Reading an antibody interface on a KH domain, one substitution at a time

The target was a KH domain-containing protein from Candidatus Aenigmatarchaeota archaeon; KH domains are best known for binding single-stranded nucleic acids. The binder was an antibody Fv, with its heavy chain marked H: and its light chain L:. Residues named without a prefix belong to the target, and numbering runs sequentially along each chain. Every structure here was modelled, and every effect on binding is a computed score, not a laboratory measurement.

Target sequence: MRVFDKGMLHLISIFELVTGVAPMDCIDEPEKTYFVVDKKKMGAVLANKGKKIKTLENHIRKRVVIFSYQESVEEFLKEAISDTIKLKEAEDKSLKIFVSAHDSKKVKGDGDAIKSFLGRLYNVEDVVFRR

Starting design: VH: EVQLQQSGPELVKPGASVKISCKASGYTFTYQIINWMKQSPEKSLEWIGEIILDLGLTTDNQKFKAKATLTVDKSSSTAYMQLKSLTSEDSAVYYCARLLDGYWGQGTSVTVSS VL: DIVLTQSPASLAVSLGQRATISCRASESPPRGSINFEQWYQQKPGQPPKVLIYAASKLASGVPARFSGSGSGTDFSLNIHPVEEDDIAMYFCQQLVGFLTTFGGGTKLEIK

Computed backbone of the complex, before any changes:
């Protein structure tokens, strides 16, 4: 079950007011706030070259990162990271996500949030990034 | 401590307008969402809408869209609700609140009488 | 539109006994939506005071004899043991997306 503190619920409300779209999940970090949005709603959220998201960023004084909710873990990861990722389930049941050197910077910045959303939205708990 | 201070009681004639204020102080965030509610004697609480103090963006209950207008003065951290074309059906106590935080204003009584 | 049906509308309970107030939503929240349930106490001439937030979490300064359970379509407030100070109106509230709905209220009295 997803747990929301008052701060996250407040951010969710602001997101909805600014974009007109209810997000599916939110994770707030010191430097960034992450939202997950239904793939069918991504066009509305990002319309006009992301003007609504820039308004939100200016208001909360923090970067905003939007992930698209997908029907599968692989699709989610490809949208969140890159089409070049490779997935492998290890013997210990952990999910290993192999990323290119090109994509390593994105994983360094967003990896913890991505792992958390995999647990919260897809029930995937043991996630490890590899090169 | 967060406080929401509302303007005082209003006694008005049918057809008039009234503007209720809600001044926010004691911030816990750089941005605040103020909700407005109506409570009439024969009815429960009704949600009128909400406004972001910094942006002036609103979400309105469609039932109240023609009746109520929500605005803000950013410089004084004050939200306003204007009720127009008043009838006896509009006689109620009106509250502003930060619903997620549980902070409520003291209420503003509006009485519409001829 | 979601309607919250609160029952009973009026409840008379002996001191020291249990009071249970129920709230039912007319629709389940959409799958994957974020929702938020609260319970309020309101005494005459005062604004509502939050008792329970997030369906079951006790608000600061509220006695432990208040508890909440359930979520989504069915949630309830429990008061045990009922004390004289508990004479008041009680309201449920649900937030789904950016829309807020209140229940019709329950008057609690001591018999």
């Amino acid at each position: 079950m997803r747990v929301f503190d008052k701060g996250m619920l407040h951010l969710i409300s602001i997101f909805e007011l600014v974009t007109g779209v209810a997000p599916m999940d939110c994770i707030d970090e010191p430097e960034k706030t992450y939202f997950v949005v239904d793939k069918k709603k991504m066009g509305a959220v990002l319309a006009n070259k992301g003007k609504k998201i820039k308004t939100l960023e200016n208001h909360i004084r923090k970067r905003v990162v939007i992930f698209s909710y997908q029907e599968s873990v692989e699709e989610f990861l490809k949208e969140a990271i890159s089409d070049t990722i490779k997935l492998k389930e290890a013997e210990d049941k952990s999910l290993k996500i192999f990323v290119s050197a090109h994509d390593s910077k994105k994983v360094k910045g967003d990896g913890d949030a991505i792992k958390s959303f995999l647990g919260r939205l897809y029930n995937v708990e043991d996630v490890v990034f590899r090169r | 401590e967060v406080q929401l201070q509302q303007s005082g009681p209003e006694l008005v004639k049918p057809g008039a307008s009234v503007k209720i204020s809600c001044k926010a102080s004691g911030y816990t965030f750089t941005y605040q969402i103020i909700n407005w509610m109506k409570q009439s004697p024969e009815k429960s609480l009704e949600w009128i809408g909400e406004i972001i103090l910094d942006l002036g963006l609103t979400t309105d209950n469609q039932k109240f869209k023609a009746k109520a207008t929500l605005t803000v003065d950013k410089s004084s951290s004050t939200a306003y609700m204007q009720l127009k074309s008043l009838t006896s059906e509009d006689s109620a106590v009106y509250y502003c609140a930060r619903l997620l935080d549980g902070y409520w204003g003291q209420g503003t009584s509006v009485t519409v009488s001829s | 539109d979601i309607v919250l049906t609160q029952s009973p509308a009026s409840l008379a309970v002996s001191l020291g006994q249990r009071a249970t107030i129920s709230c039912r939503a007319s629709e389940s929240p959409p799958r994957g939506s974020i929702n938020f349930e609260q319970w309020y106490q309101q005494k005459p001439g005062q604004p509502p005071k939050v008792l329970i937030y997030a369906a079951s979490k006790l608000a600061s300064g509220v006695p432990a004899r208040f508890s909440g359970s359930g979520s989504g379509t069915d949630f309830s407030l429990n008061i045990h043991p009922v004390e004289e100070d508990d004479i008041a109106m009680y309201f449920c509230q649900q937030l789904v997306g950016f829309l807020t709905t209140f229940g019709g209220g329950t008057k609690l009295e001591i018999k």

In the starting model, the heavy chain lay over a largely nonpolar helical surface. H:Ile33 packed on Ser13, Ile14 and Leu17, H:Ile52 on Ile14 and Leu17, and H:Leu100 on Leu9 and His10. H:Tyr31 covered His10, Leu11, Ile14, His59 and Ile60, while H:Asp54 and H:Leu55 sat against His59. The light chain held the neighboring edge: L:Ile34 packed on Phe4, Ile12, Pro23 and Met24, L:Phe36 on Leu9, and L:Tyr53 on Lys6. The backbones of L:Gly32 and L:Phe98 hydrogen-bonded to Arg2 and Glu16. This design was the first reference.

Round one made a single substitution, H:p.Thr58Arg, in CDR-H2, where the threonine only grazed Leu17. The change was predicted to be neutral, and the reference stayed. The arginine also made just slight contact with Leu17, so its added length and charge probably found no firm partner.

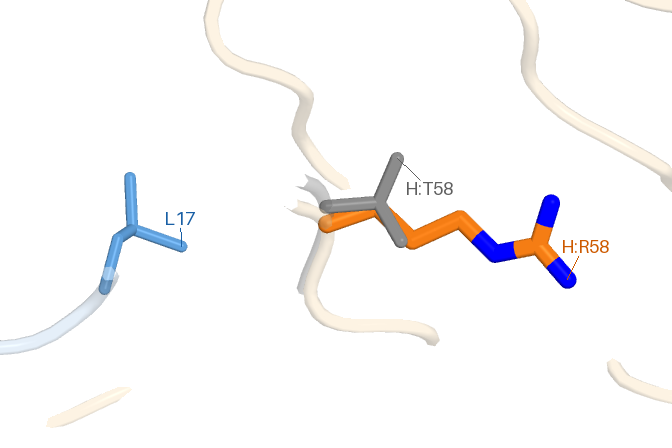
H:p.Thr58Arg beside target Leu17, with the old side chain in gray, the new one in orange and the target in blue. Throughout, dashed lines are the polar contacts of just the one model drawn; a bond that most other predictions lack is treated as absent in the text.

Round two tried H:p.Thr30His in CDR-H1, replacing a threonine at the rim that brushed His59. It was predicted to be tolerated, with no real gain, and was not carried forward. The histidine made a similarly slight contact with Arg61, which suggests that one weak edge contact had replaced another.

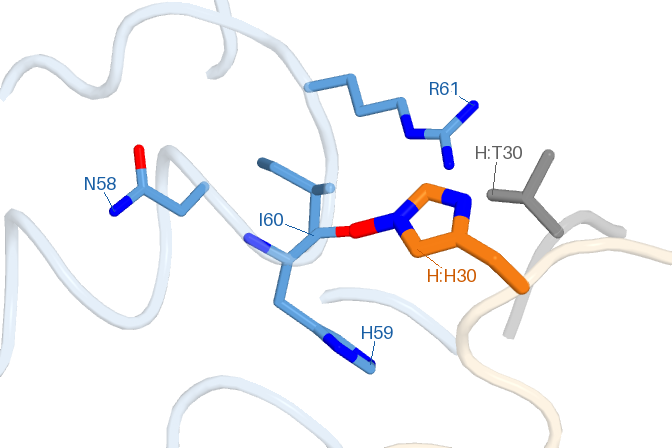
H:p.Thr30His near target Asn58, His59, Ile60 and Arg61.

Round three combined three CDR-H1 substitutions: H:p.Phe29Tyr, H:p.Thr30Leu and H:p.Ile33Gln. Phe29 had no steady target contact and Thr30 brushed His59, but Ile33 was buried against Ser13, Ile14 and Leu17. The trio came out behind in the prediction, and the reference stayed. The model gave no reliable placement for the new residues, so their contacts cannot be described. Putting a polar glutamine among nonpolar neighbors is a plausible cost, though the three changes were not separated.

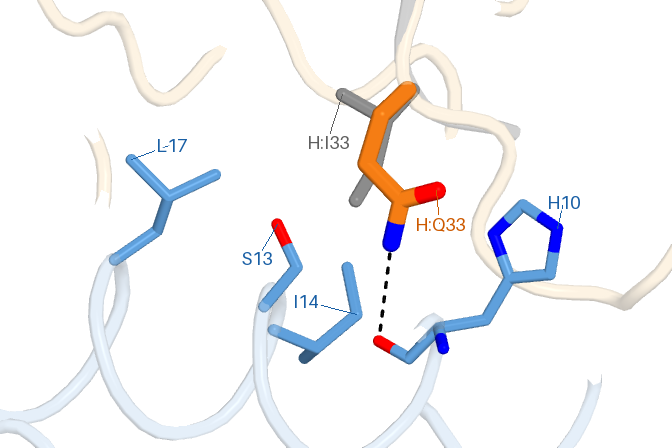
H:p.Ile33Gln near target His10, Ser13, Ile14 and Leu17.

Round four made one substitution in CDR-H2, H:p.Ile52Leu. The isoleucine packed on Ile14 and Leu17. The new design was superior by the score, by a wide margin, and became the reference. Leu52 packed on Ile14 and His59, while H:Leu57 took up packing on Leu17 and H:Thr59 gained a hydrogen bond to Glu16. There were costs: H:Ile33 lost Ile14, and H:Glu50 came near the like-charged Glu16. Leucine is as nonpolar as isoleucine but branches differently, so a better fit of shape is the likely reason.

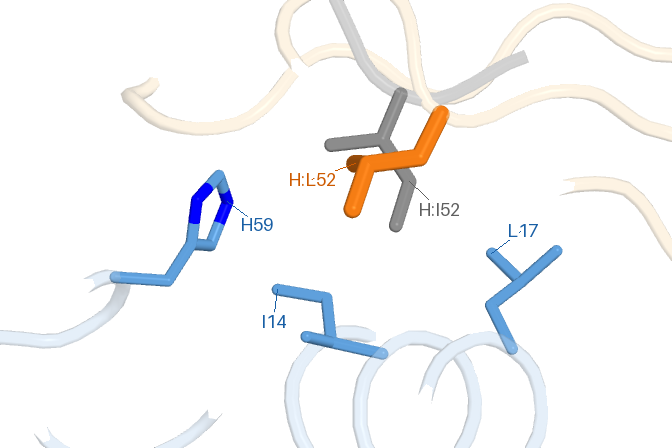
H:p.Ile52Leu near target Ile14, Leu17 and His59.

Round five brought together H:p.Leu52Val, H:p.Asp54Glu and L:p.Gly97Asn. Leu52 was packed on Ile14 and His59, Asp54 both packed on His59 and hydrogen-bonded to it, and L:Gly97 lightly touched Ala22. The modelled interaction got much weaker, so the reference stayed. The whole pose shifted: Val52 now met Leu9, Glu54 and L:Asn97 had no steady contacts, and H:Ile33 lost Ser13 and Leu17. Valine's smaller side chain may have filled the site poorly, but this set alone could not show which change mattered.

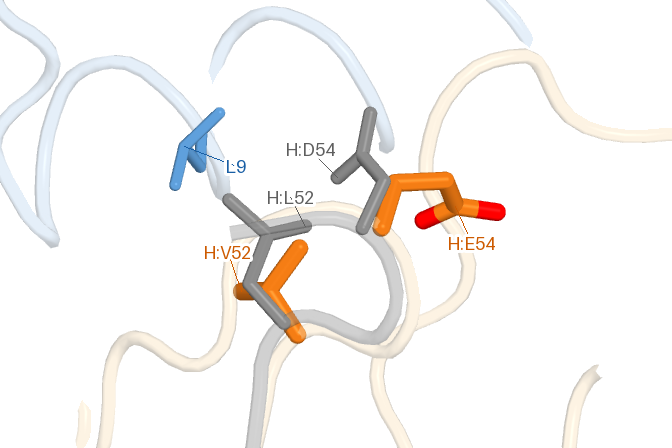
H:p.Leu52Val and H:p.Asp54Glu near target Leu9, with the old binder laid onto the new pose.

Round six combined H:p.Tyr31Lys, L:p.Ala59Glu and L:p.Phe98Gly. Tyr31 packed on His10, Ile14, His59 and Ile60, and its side chain hydrogen-bonded to the backbone of Ile60. L:Ala59 had no steady contact, and L:Phe98 packed on Glu16. The combination was predicted to bind better and became the reference. Lys31 lost the packing but kept its own backbone hydrogen bond to His10. L:Gly98 only skimmed Glu16, and H:Thr59 lost its contacts there. The clearest gain was a salt bridge from L:Glu59 to Lys6, a pairing of opposite charges that may have helped offset the losses.

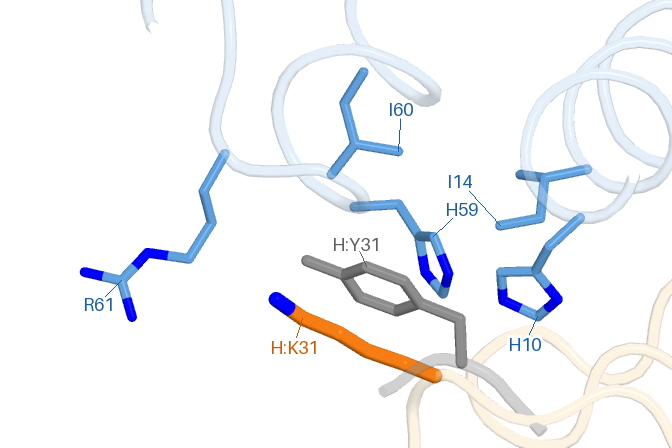
H:p.Tyr31Lys near target His10, Ile14, His59, Ile60 and Arg61.

Round seven tested H:p.Leu52Ser, L:p.Ile34Leu and L:p.Tyr53Ser. These positions packed, respectively, on Ile14 and His59; on Phe4, Ile12, Pro23 and Met24; and on Lys6. The set was inferior by the score and was dropped. Ser52 and L:Ser53 were left with faint contacts, L:Leu34 kept only Phe4 and Ile12, and H:Leu100 lost His10. Two small, polar serines probably gave up useful packing, but the share of each change is unknown.

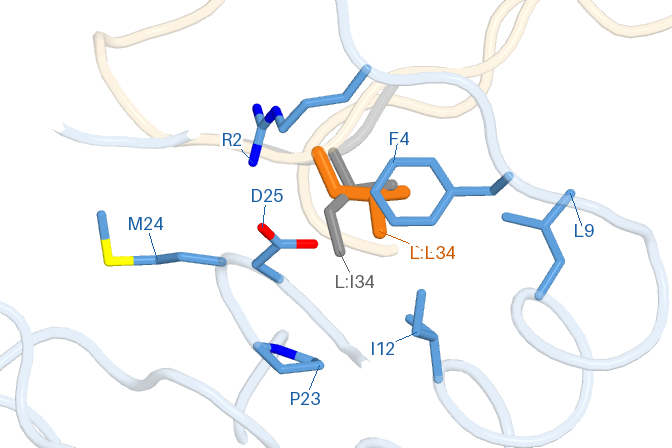
L:p.Ile34Leu near target Arg2, Phe4, Leu9, Ile12, Pro23, Met24 and Asp25.

Round eight paired H:p.Asp54Val with L:p.Ser33Phe and L:p.Tyr53Asp. Asp54 packed on His59 and hydrogen-bonded to it, the backbone of L:Ser33 hydrogen-bonded to Arg2, and L:Tyr53 packed on Lys6. Together they were predicted to be severely damaging, and the reference held. Val54 still packed on His59 but could not hydrogen-bond through its nonpolar side chain, a likely part of the loss. L:Phe33 kept the backbone bond, and L:Asp53 even formed a salt bridge with Lys6, so a new charge pair did not rescue the set.

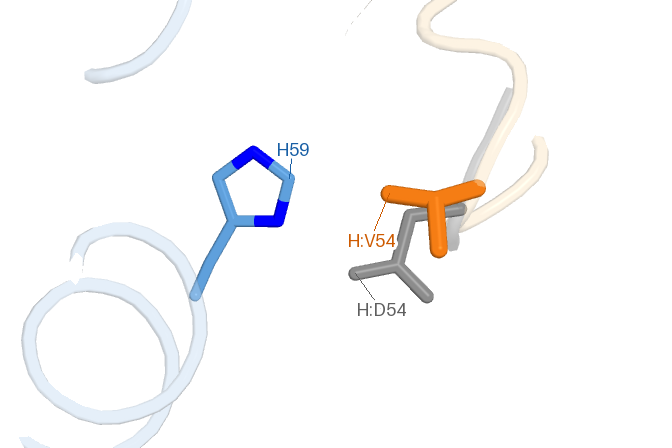
H:p.Asp54Val near target His59.

Round nine changed only L:p.Phe36Tyr, in CDR-L1, where the phenylalanine packed on Leu9. The prediction scarcely moved, and the substitution was not kept. Tyr36 still packed on Leu9, though L:Ile34 lost Pro23. Both residues are aromatic and similar in size, which fits the small effect.

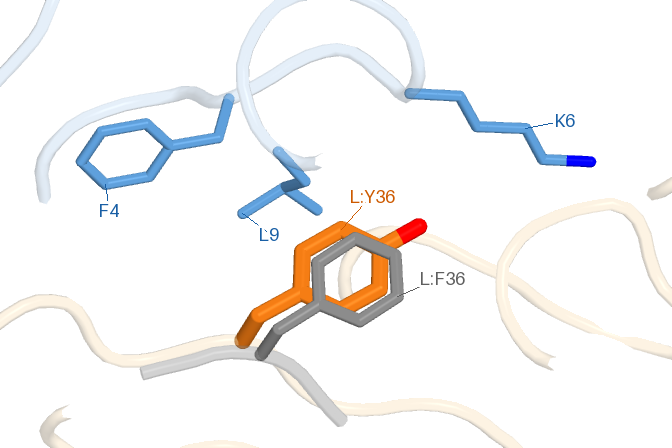
L:p.Phe36Tyr near target Phe4, Lys6 and Leu9.

Round ten joined H:p.Leu53Pro, H:p.Asp54Glu and L:p.Gly97Asn. Leu53 had no steady target contact, Asp54 packed on and hydrogen-bonded to His59, and L:Gly97 brushed Glu16 and Ala22. This set came out ahead in the prediction and became the reference. Glu54 kept both interactions with His59, consistent with its retained negative charge, and L:Asn97 packed on Ala22. H:Leu55 gained Thr55 and the backbone of L:Gly98 gained a hydrogen bond to Glu16, while H:Leu100 lost His10. The credit cannot be divided, but two of these substitutions had also been in the failed set of round five, so neither is damaging in every setting.

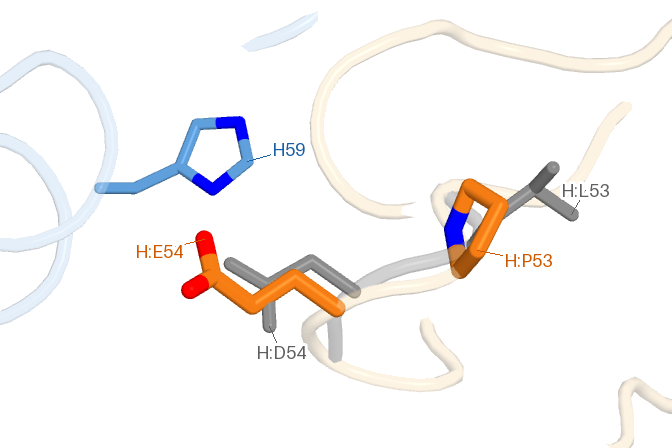
H:p.Asp54Glu and H:p.Leu53Pro near target His59.

Round eleven combined H:p.Leu52Tyr, H:p.Thr58Met and L:p.Asn97Trp. Leu52 packed on Ile14 and His59, Thr58 grazed Leu17, and L:Asn97 packed on Ala22. The modelled interaction became far weaker, and the reference stayed. Yet Tyr52 kept its packing and added a hydrogen bond to His59. Met58 still only grazed Leu17, L:Trp97 had just light contacts, and H:Lys31 lost a hydrogen bond to the backbone of His59. These contacts do not fully explain so large a drop; the bulk of the new aromatic rings may have contributed.

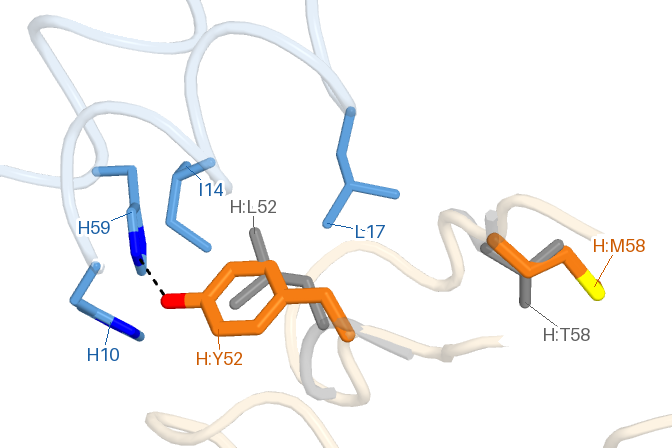
H:p.Leu52Tyr and H:p.Thr58Met near target His10, Ile14, Leu17 and His59.

Round twelve made one substitution, H:p.Glu50Tyr, at a CDR-H2 residue packed on Leu17. It was predicted to be tolerated, without improvement, so the glutamate stayed. Tyr50 also packed on Leu17, while the backbone of L:Gly98 lost its hydrogen bond to Glu16. The shared packing suggests that this spot does not depend on a negative charge.

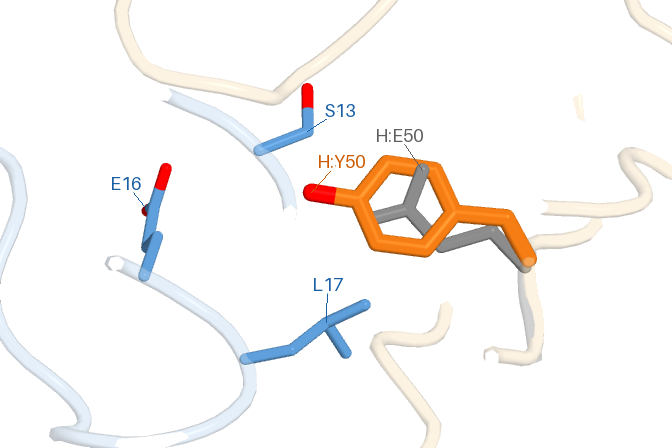
H:p.Glu50Tyr near target Ser13, Glu16 and Leu17.

Round thirteen tried H:p.Leu100Lys, L:p.Ile34Leu and L:p.Phe36Leu. H:Leu100 and L:Phe36 both packed on Leu9, and L:Ile34 on Phe4, Ile12, Pro23 and Met24. The set was predicted to bind worse and was set aside. Lys100 lost Leu9 and only brushed Lys6 and Ser13, whereas both light-chain leucines kept their packing. A charged lysine replacing a nonpolar contact, close to another lysine, is the likeliest weakness, though the set does not prove it.

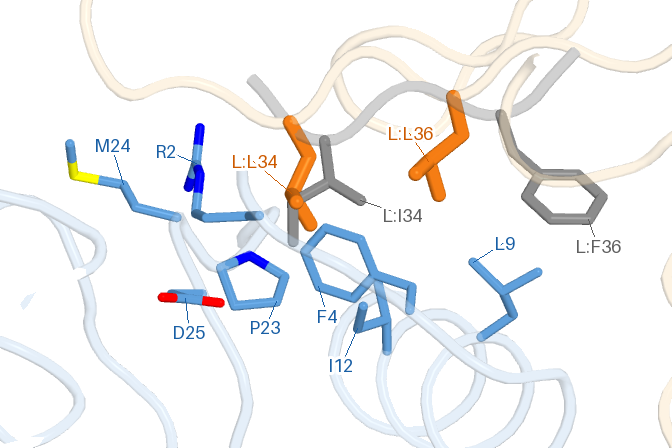
L:p.Ile34Leu and L:p.Phe36Leu near target Arg2, Phe4, Leu9, Ile12, Pro23, Met24 and Asp25.

Round fourteen combined H:p.Gln32Leu, H:p.Leu52Thr and L:p.Arg31Val. Gln32 touched His10 lightly, Leu52 packed on Ile14 and His59, and L:Arg31 skimmed Tyr69. The result was inferior by the score, by a large margin, and the reference stayed. Leu32 gained packing on His10, but Thr52 exchanged its two partners for Leu17, and L:Val31 had no steady contact. Losing leucine's larger nonpolar surface at position 52 probably hurt, although the changes were not tested apart.

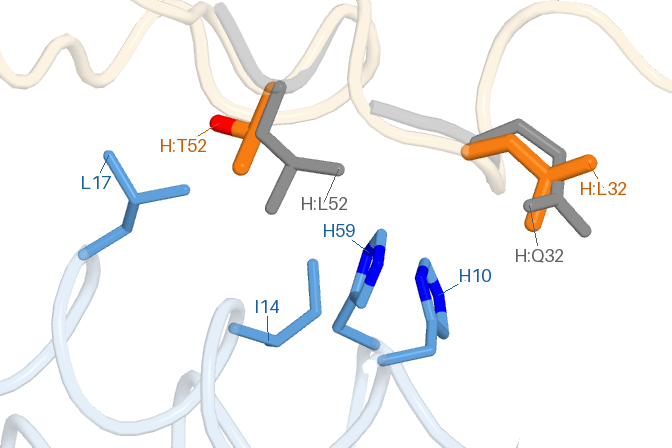
H:p.Leu52Thr and H:p.Gln32Leu near target His10, Ile14, Leu17 and His59.

The overall best was therefore the reference set in round ten, predicted to bind far better than the starting design. It carried H:p.Tyr31Lys, H:p.Ile52Leu, H:p.Leu53Pro, H:p.Asp54Glu, L:p.Ala59Glu, L:p.Gly97Asn and L:p.Phe98Gly.

Final design: VH: EVQLQQSGPELVKPGASVKISCKASGYTFTKQIINWMKQSPEKSLEWIGEILPELGLTTDNQKFKAKATLTVDKSSSTAYMQLKSLTSEDSAVYYCARLLDGYWGQGTSVTVSS VL: DIVLTQSPASLAVSLGQRATISCRASESPPRGSINFEQWYQQKPGQPPKVLIYAASKLESGVPARFSGSGSGTDFSLNIHPVEEDDIAMYFCQQLVNGLTTFGGGTKLEIK

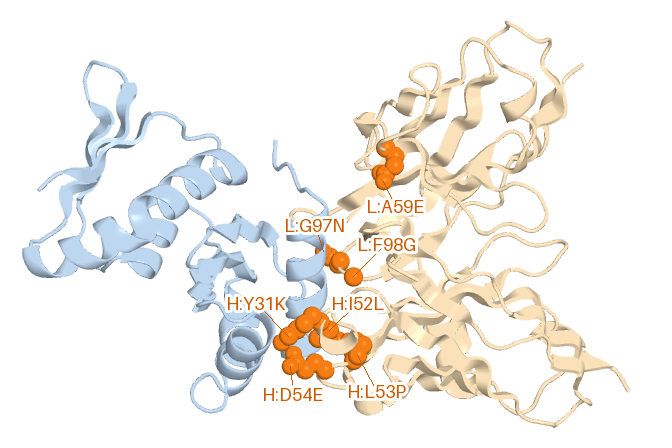
The whole final complex, with the target in pale blue, the binder in pale orange and the side chains that differ from the start as orange spheres.

For this target, the predictions favored a nonpolar heavy-chain center. Leucine at H:52, against Ile14 and His59, had the clearest support: it far outscored isoleucine on its own, and every set replacing it with valine, serine, tyrosine or threonine fell behind. Nonpolar residues at H:33 and H:100 also looked worth keeping, though their polar or charged replacements were tested only in mixed sets. At H:54, an acidic side chain able to hydrogen-bond with His59 was favored, with glutamate working in the best design. On the light chain, the predictions favored a nonpolar residue at L:34, an aromatic one at L:36, and glutamate at L:59 to pair with Lys6, the last supported only as part of a set. H:30, H:50 and H:58 tolerated the single changes tried. What to avoid, on this evidence, is small or polar side chains at H:52, and the assumption that one added hydrogen bond or salt bridge will repay a disturbed interface.